Edits to a minibinder against a HEAT repeat protein

The target was the phosphatase PP2A regulatory subunit A/splicing factor 3B subunit 1-like HEAT repeat domain-containing protein from Gnathostomata.

Target sequence: MPTLRQAVEDKSWRVRYMVADKFIELQKAIGPEITKKDLVPAFQNLMKDCEAEVRASTASKVRDFCENLPTDGRQQIIMTHILPSVKELVSDANEHVKSALASVIMGLSPMLGKENTVEHLLPLFLTQLKDECPEVRLNIISNLDCVNEVIGIRQLSQSLLPAIVELAEDAKWRVRLAIIEYMPLLAGQLVSM

Starting binder, the first baseline: NKEIYQKKFYEAFKKMIKRLKKNGAKESKYEIKKLKKELKYFEKKRILDDEKIKELKKALKKI

This is the structural model for those sequences.
Amino acid sequence: MPTLRQAVEDKSWRVRYMVADKFIELQKAIGPEITKKDLVPAFQNLMKDCEAEVRASTASKVRDFCENLPTDGRQQIIMTHILPSVKELVSDANEHVKSALASVIMGLSPMLGKENTVEHLLPLFLTQLKDECPEVRLNIISNLDCVNEVIGIRQLSQSLLPAIVELAEDAKWRVRLAIIEYMPLLAGQLVSM
Amino acid sequence: NKEIYQKKFYEAFKKMIKRLKKNGAKESKYEIKKLKKELKYFEKKRILDDEKIKELKKALKKI
Repeated sequence: MPTLRQAVEDKSWRVRYMVADKFIELQKAIGPEITKKDLVPAFQNLMKDCEAEVRASTASKVRDFCENLPTDGRQQIIMTHILPSVKELVSDANEHVKSALASVIMGLSPMLGKENTVEHLLPLFLTQLKDECPEVRLNIISNLDCVNEVIGIRQLSQSLLPAIVELAEDAKWRVRLAIIEYMPLLAGQLVSM
Repeated sequence: NKEIYQKKFYEAFKKMIKRLKKNGAKESKYEIKKLKKELKYFEKKRILDDEKIKELKKALKKI
């Protein structure tokens, strides 16, 4: 895929943006063998692009890109080649990049399973819950159900416990509402403790 | 342990009520309704003691 390599390295950020914007369509058209060899490195480069708009477009596609990887070896590709760049994007200087990531990052949980989610994604989830940008906090808090489904309420409640009061004080009413609605589930496990 | 969770839930209710007082009942109507529902659940399941529940209910009523 020499044309793809040239496009992700094009001097024009708008060319690189178009590649990011259409990346999932390209992935579906090319197929699994070429995806692993050529598309994974291209996606990694776009996640590290110097232009925030390119990184944000790419970040919004992380879940779909991973879902369309061949299921054989998918977890290893995610853990080895995608997750390190995802971890950097969680702390991106640009709020649009972080916000785009926050909307999809926990969608990786079903592909990674409980143990890898707890070890590698849950810390990122908790970090984004404390992000200075309200849009990041709003996007990540909407994923409570997704996290609960993968790791279970016992693990989720233990991890959220330090943050409950802070979330209850959040400036955004939707963040406060999310924790209000989750408190009965979090408290329900206490009946059996 | 259970006591640590109970303390965190109590503080969360207190902070939510404090925020709602600042915003006023009209702008917080839905949030107040949800908080009353969850407080009733905590009372029913005896997650917080009766004294704390009574305190929180009284504070909510003042909004």

Every structure and effect reported here was computed by prediction rather than measured.

The first candidate, p.Ile47Val, likely lost to the baseline on binding by a wide margin. Binder Ile47 sat in the loop after the second helix, against target Ala187. Valine, one carbon shorter, kept that contact and also met target Leu190, so the contacts did not explain the drop.

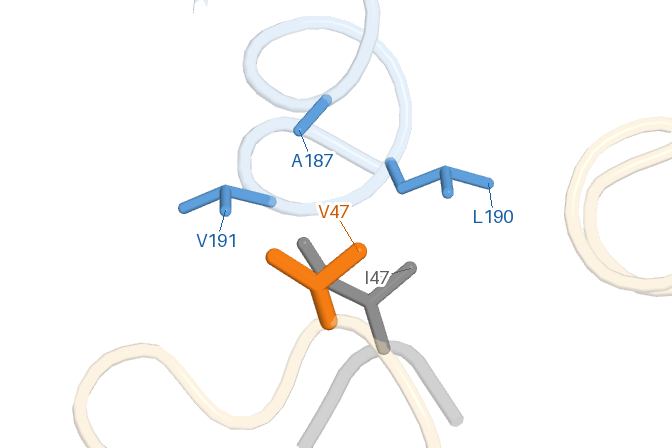
Edit p.Ile47Val near target Ala187, Leu190 and Val191, with the old side chain gray, the new one orange and target residues blue. Only one of the repeated predictions is pictured each time, with dashes for its possible hydrogen bonds; only those that persist from model to model count as bonds in the text.

Relative to the baseline, p.Lys2Val + p.Met16Gln + p.Tyr30Gln made the predicted interaction much weaker, and the binder could not be placed reliably. In its first helix, Lys2 had touched target Leu190, and Met16 had covered target Ala168 and Ile180. In its second, Tyr30 had rested on target Leu177. Polar glutamines may have suited these nonpolar partners poorly, but no edit was isolated.

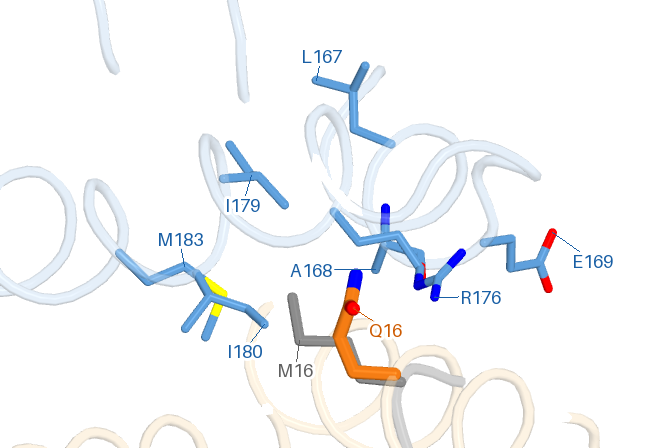
Edit p.Met16Gln, overlaid on the baseline pose, near target Ala168, Ile180 and Met183.

For p.Ile4Met + p.Glu11Tyr + p.Phe42Tyr, the predicted outcome was a large loss of affinity, with no dependable model of the complex. Binder Ile4 and Glu11 had only grazed target Leu161 and Val165, respectively. Phe42, in the binder's second helix, had lain against target Met183 and Ala187. Adding a hydroxyl beside those nonpolar residues was a plausible cost, though this candidate could not separate it from the other edits.

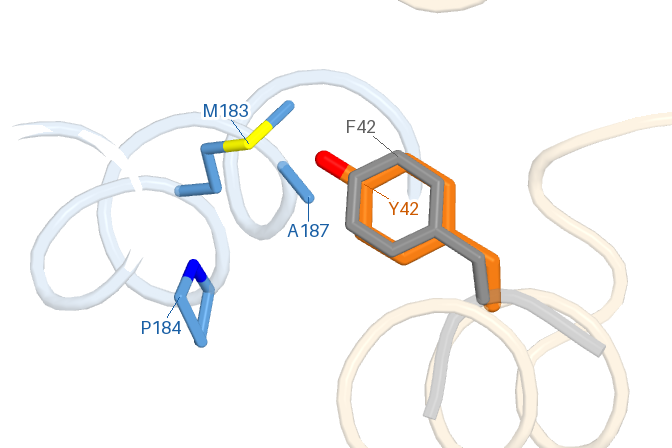
Edit p.Phe42Tyr beside target Met183, Pro184 and Ala187.

Against the baseline, p.Arg19Lys + p.Glu38Ser + p.Glu55Asp likely won on binding. Binder Lys19 gave up arginine's hydrogen bond to the backbone of target Glu169 and stayed beside the similarly charged target Arg176. Binder Glu38 had leaned on target Ile180 and Pro184; serine kept the proline contact and hydrogen-bonded to the Ile180 backbone. Position 55, in the third helix, had no lasting target contact before or after. Binder Ala12, Glu31 and Ile47 also picked up target Val165, Trp173 and Val191, respectively. Removing a carboxylate from a nonpolar patch may have helped, but the credit belonged to the set, which became the baseline.

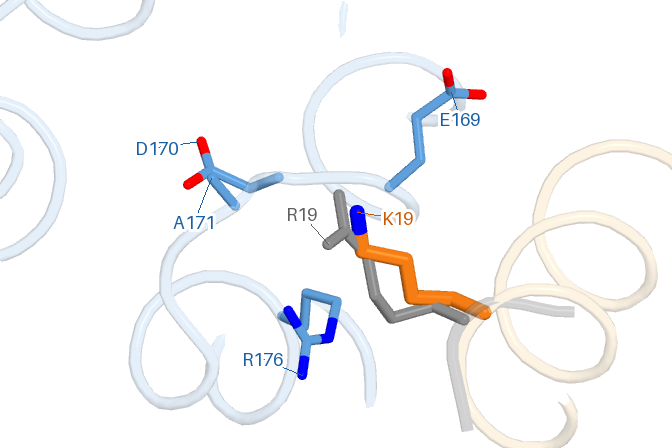
Edit p.Arg19Lys near target Glu169, Asp170 and Arg176.

Relative to the new baseline, p.Phe42Tyr alone made the modelled interaction much weaker. Binder Phe42 had contacted target Met183, Pro184 and Ala187. Tyrosine lost Pro184 and formed a hydrogen bond to the Met183 backbone. The hydroxyl may have pulled the ring out of its best position, at a cost the new bond did not repay.

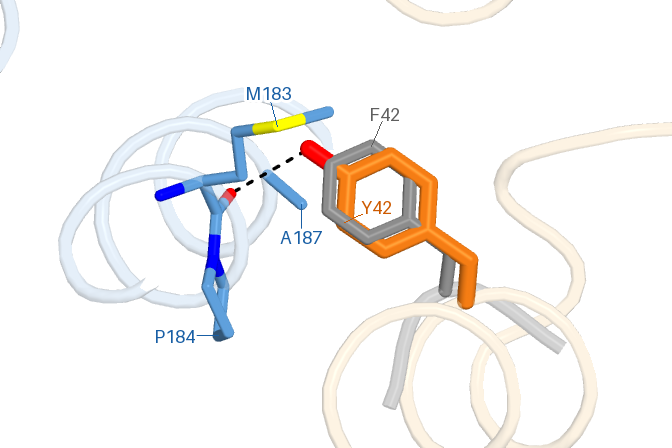
Edit p.Phe42Tyr with target Met183, Pro184 and Ala187.

For p.Lys8Arg + p.Glu31Asp + p.Tyr41His, the prediction was a large loss of affinity, and the binding arrangement became uncertain. Binder Lys8 had touched target Leu161, and binder Tyr41 had covered target Pro184. Binder Glu31 had lain against target Trp173 and formed a salt bridge with target Arg176. Aspartate has less reach and histidine less nonpolar surface, so even these conservative edits could have loosened the fit.

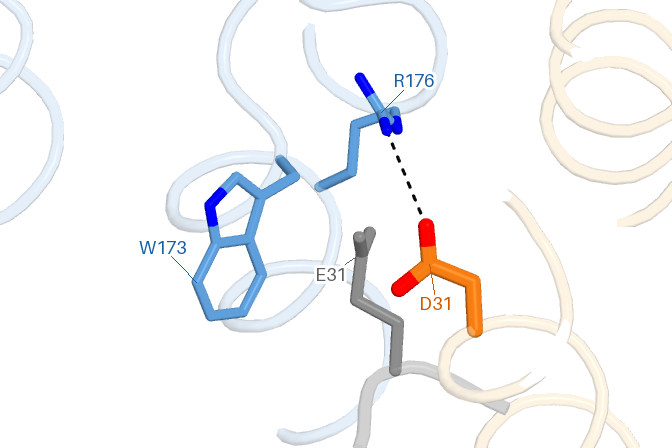
Edit p.Glu31Asp near target Trp173 and Arg176.

Against the baseline, p.Phe9Gln + p.Ala12Pro + p.Phe13Asn likely lost heavily on binding, leaving no trustworthy placement. Binder Phe9 had nestled among target Ile164, Met183, Leu186, Ala187 and Leu190. Binder Ala12 had met target Val165, and binder Phe13 had met target Met183. Two hydrophobic rings became polar amides while a proline entered the first helix, so both the interface and the helix may have suffered.

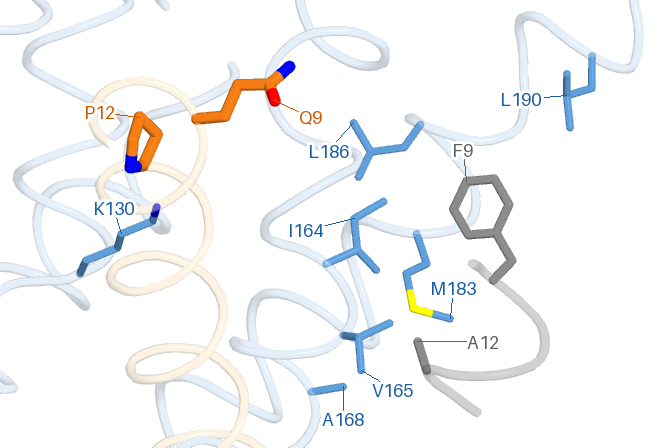
Edits p.Phe9Gln + p.Ala12Pro, overlaid on the baseline pose, near target Ile164, Val165, Met183 and Leu186.

Relative to the baseline, p.Lys15Asn + p.Lys19Gly + p.Phe42Glu made the predicted interaction far weaker, and no reliable complex emerged. Binder Lys15 had formed a salt bridge with target Glu169, which neutral asparagine could not replace. Glycine removed the binder side chain that had lain along target Arg176, and glutamate put a charge where binder Phe42 had covered target Met183, Pro184 and Ala187. Any of these could have contributed.

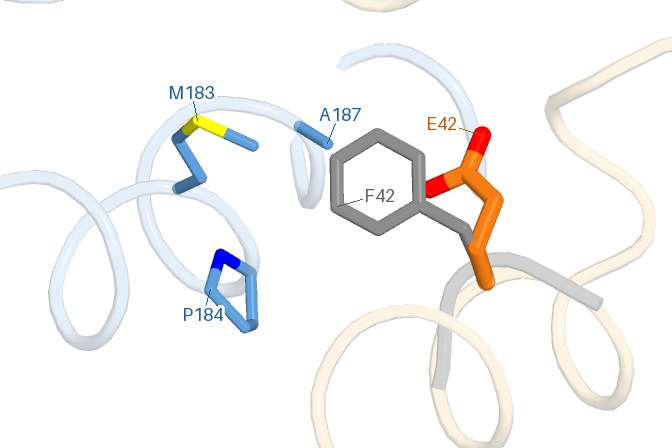
Edit p.Phe42Glu, overlaid on the baseline pose, beside target Met183, Pro184 and Ala187.

For p.Met16Leu + p.Lys34Gly + p.Ser38Tyr, the computed outcome was a large loss of affinity, with the binder's position unresolved. Binder Met16 had touched target Ala168 and Ile180, while binder Lys34 had rested on target Leu177 and paired with target Glu181. Binder Ser38 had hydrogen-bonded to the backbone of target Ile180. A bulky tyrosine may not have fitted so close to the target, and glycine may have destabilized the second helix, but neither was tested alone.

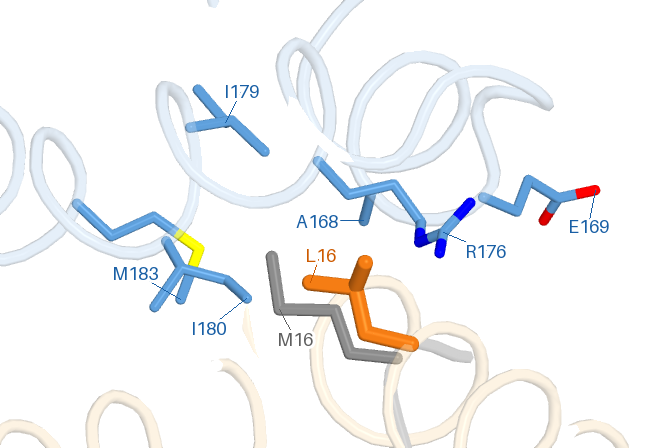
Edit p.Met16Leu, overlaid on the baseline pose, near target Ala168, Ile180 and Met183.

Against the baseline, p.Lys19Pro + p.Tyr41Arg + p.Phe42Met likely lost badly on binding. Binder Pro19 no longer reached target Arg176. Binder Arg41 still met target Pro184, while binder Met42 kept target Met183 and Ala187 but lost Pro184. Other contacts shifted, with binder Tyr30 replacing Glu31 against target Trp173. A proline-distorted first helix and the removal of two aromatic rings were both possible causes.

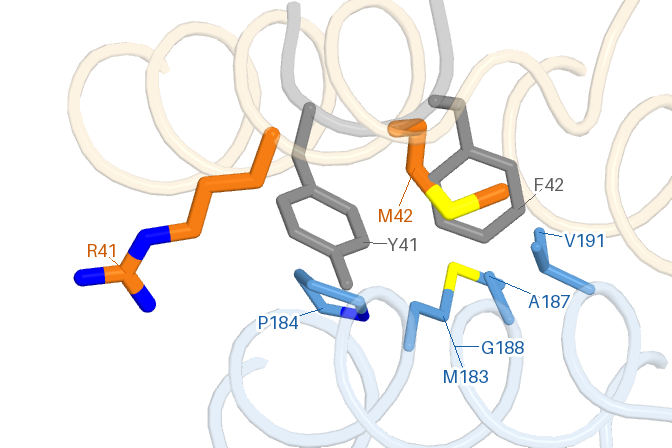
Edits p.Tyr41Arg + p.Phe42Met near target Met183, Pro184 and Ala187.

Relative to the baseline, p.Lys2Arg made the predicted interaction stronger. Near the start of the binder, Lys2 had touched target Leu190 and Met193. Arginine gave up Met193, stayed against Leu190 and hydrogen-bonded to its backbone, while binder Ala12 gained contact with target Met183. The longer side chain and its guanidinium group may have secured this end of the first helix. This candidate became the baseline.

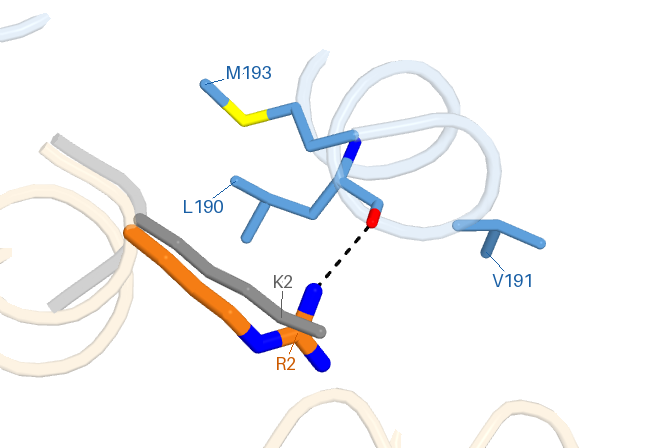
Edit p.Lys2Arg near target Leu190, Val191 and Met193.

For p.Phe9Met, the predicted outcome was a large loss of affinity. Binder Met9 retained target Met183 and Leu186 but lost the contacts phenylalanine had made with target Ile164, Ala187 and Leu190. Hydrophobicity alone was apparently not enough, as the narrow, flexible chain covered less of the pocket than the flat ring had.

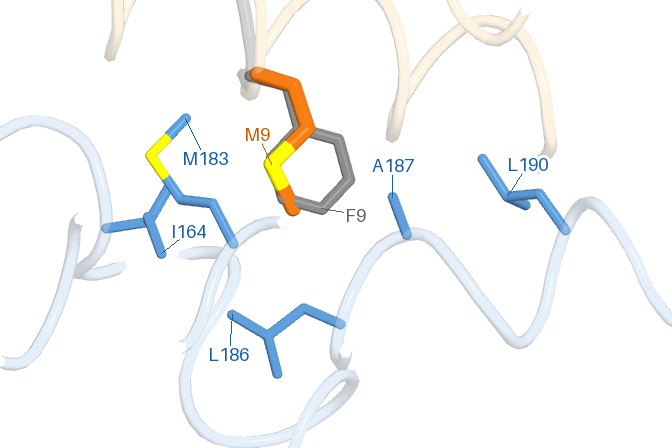
Edit p.Phe9Met among target Ile164, Met183, Leu186, Ala187 and Leu190.

Against the baseline, p.Lys8Phe + p.Phe9Tyr + p.Lys45Asn likely lost on binding by a large margin. Binder Phe8 kept lysine's contact with target Leu161 and spread to target Val165, Leu186 and Leu190. Binder Tyr9 held target Ala187 and Leu190 but left Ile164, Met183 and Leu186, and binder Asn45 lost target Val191. The start of the binder moved against target Ile153, and its Arg2 let go of target Leu190. The new ring, the added hydroxyl or both may have displaced the first helix.

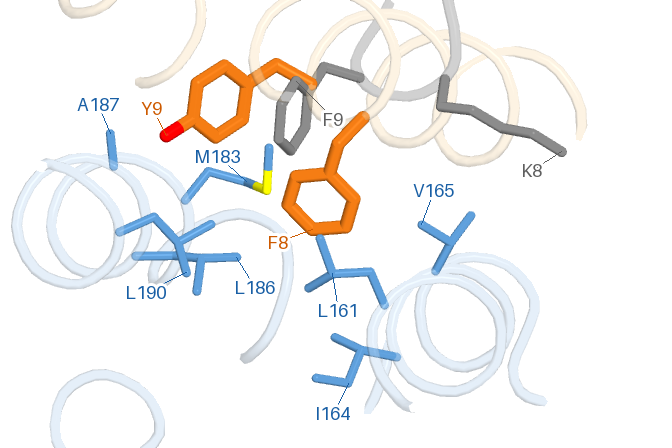
Edits p.Lys8Phe + p.Phe9Tyr near target Leu161, Ile164, Met183, Leu186 and Leu190.

Relative to the baseline, p.Lys45Asn alone made the modelled interaction neither clearly stronger nor weaker, and it was not kept. Binder Lys45, late in the second helix, had rested on target Val191, which the shorter asparagine only brushed. That contact seemed dispensable, pointing to the edits at binder positions 8 and 9 as the likelier cause of the previous result.

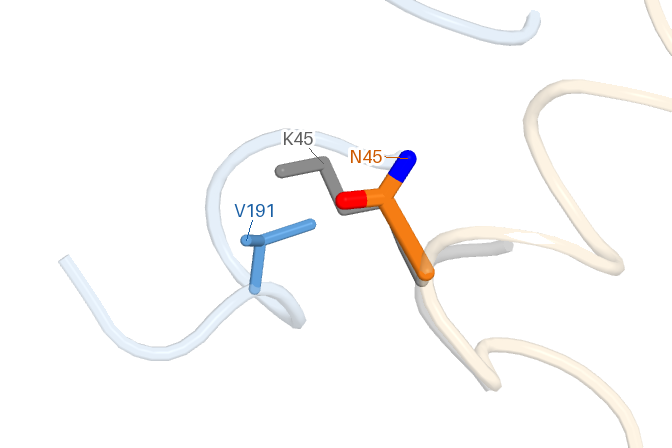
Edit p.Lys45Asn beside target Val191.

For p.Lys19Glu, the prediction was a large loss of affinity. Glutamate removed the like-charge pairing between binder Lys19 and target Arg176, but it touched the arginine without forming a salt bridge. Farther away, binder Arg2 lost target Leu190 and binder Tyr5 lost a hydrogen bond to target Gln189, although binder Lys8 and Phe9 gained target Val165 and Leu161, respectively. Repulsion from the nearby target Glu169 and Asp170 may have shifted the helix, but the local contacts did not establish a cause.

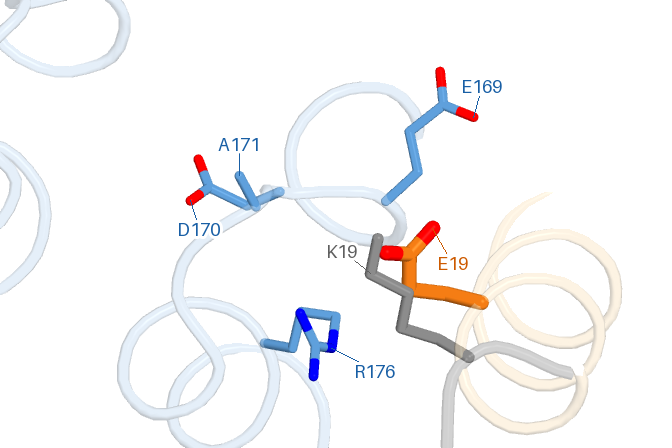
Edit p.Lys19Glu near target Glu169, Asp170 and Arg176.

Against the baseline, p.Glu11Leu + p.Met16Ala + p.Lys34Arg likely tied on binding and was not carried forward. Binder Leu11 still met target Val165, and binder Ala16 still touched target Ala168 and Ile180. Binder Arg34 preserved both the contact with target Leu177 and the salt bridge to target Glu181. Binder Glu27 took over from Glu31 against target Trp173. A large side chain at position 16 therefore seemed unnecessary, unless the other edits compensated.

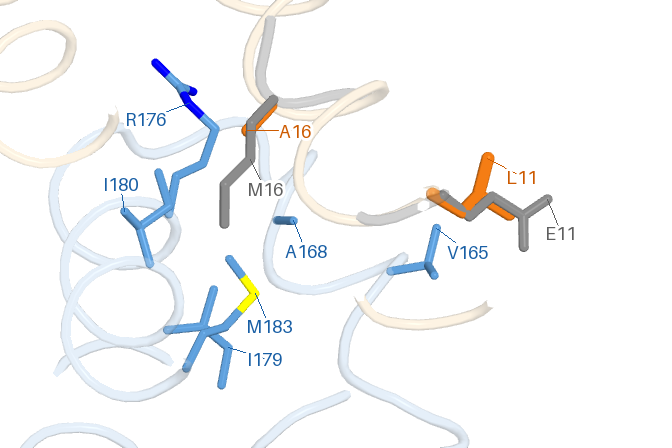
Edits p.Glu11Leu + p.Met16Ala near target Val165, Ala168 and Ile180.

Relative to the baseline, p.Lys34Asn left the predicted interaction about as strong, and the baseline stood. Binder Asn34 kept lysine's contact with target Leu177 but lost the salt bridge to target Glu181. The hydrogen bond from binder Ser38 to target Ile180 also disappeared, as did the contact between binder Ala12 and target Met183. Neither polar link appeared essential.

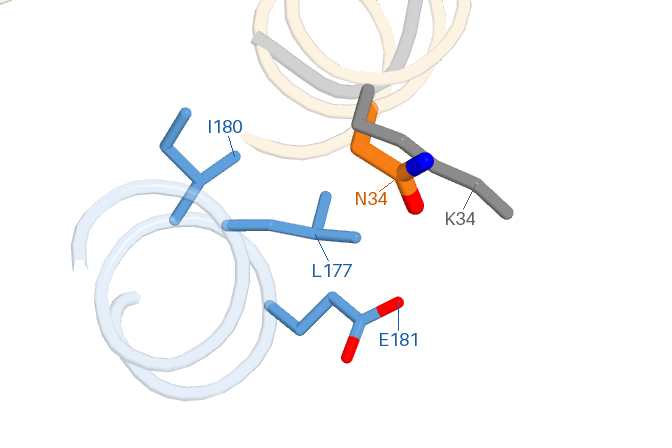
Edit p.Lys34Asn near target Leu177, Ile180 and Glu181.

For p.Ala12Leu + p.Phe13Trp + p.Met16Gln, the computed outcome was a large loss of affinity, with no convincing bound arrangement. Binder Ala12 had sat against target Val165 and Met183, Phe13 against target Met183, and Met16 against target Ala168 and Ile180. Enlarging two neighboring side chains may have crowded the interface, while glutamine added polarity to a nonpolar patch. Their separate effects remained unknown.

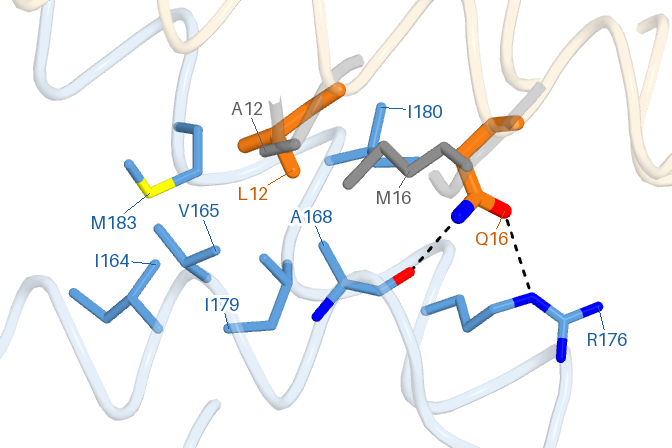
Edits p.Ala12Leu + p.Met16Gln near target Val165, Ala168, Ile180 and Met183.

The best design carried p.Lys2Arg + p.Arg19Lys + p.Glu38Ser + p.Glu55Asp. It was predicted to bind better than the starting binder, and its interface was modelled with confidence.

Final sequence: NREIYQKKFYEAFKKMIKKLKKNGAKESKYEIKKLKKSLKYFEKKRILDDEKIKDLKKALKKI

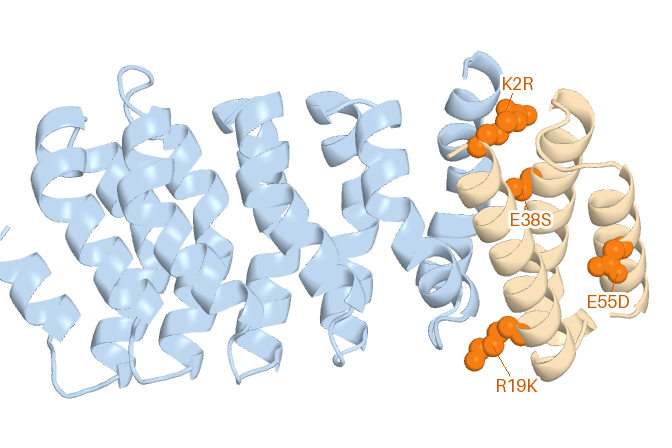
The final complex, with the target pale blue, the binder pale orange and side chains that differ from the start as orange spheres.

The predictions favored a binder that closely fitted the target's nonpolar surface around Ile164, Met183, Pro184, Leu186, Ala187 and Leu190. Single edits supported phenylalanine at binder positions 9 and 42 and isoleucine at 47, where even similar replacements were costly. They also favored arginine at binder position 2, reaching the backbone of target Leu190, and lysine over glutamate at 19, despite the adjacent target Arg176.

Combined edits suggested, less firmly, small side chains at binder positions 12 and 38, a nonpolar one at 16, aromatic rings at 13 and 41, and glutamate at 31 to pair with target Arg176. Binder positions 34 and 45 each tolerated asparagine. The predictions argued against polar groups on the hydrophobic anchors and, tentatively, against added bulk at close contacts and proline or glycine within the helices. An extra hydrogen bond or a better apparent charge match did not by itself guarantee stronger predicted binding.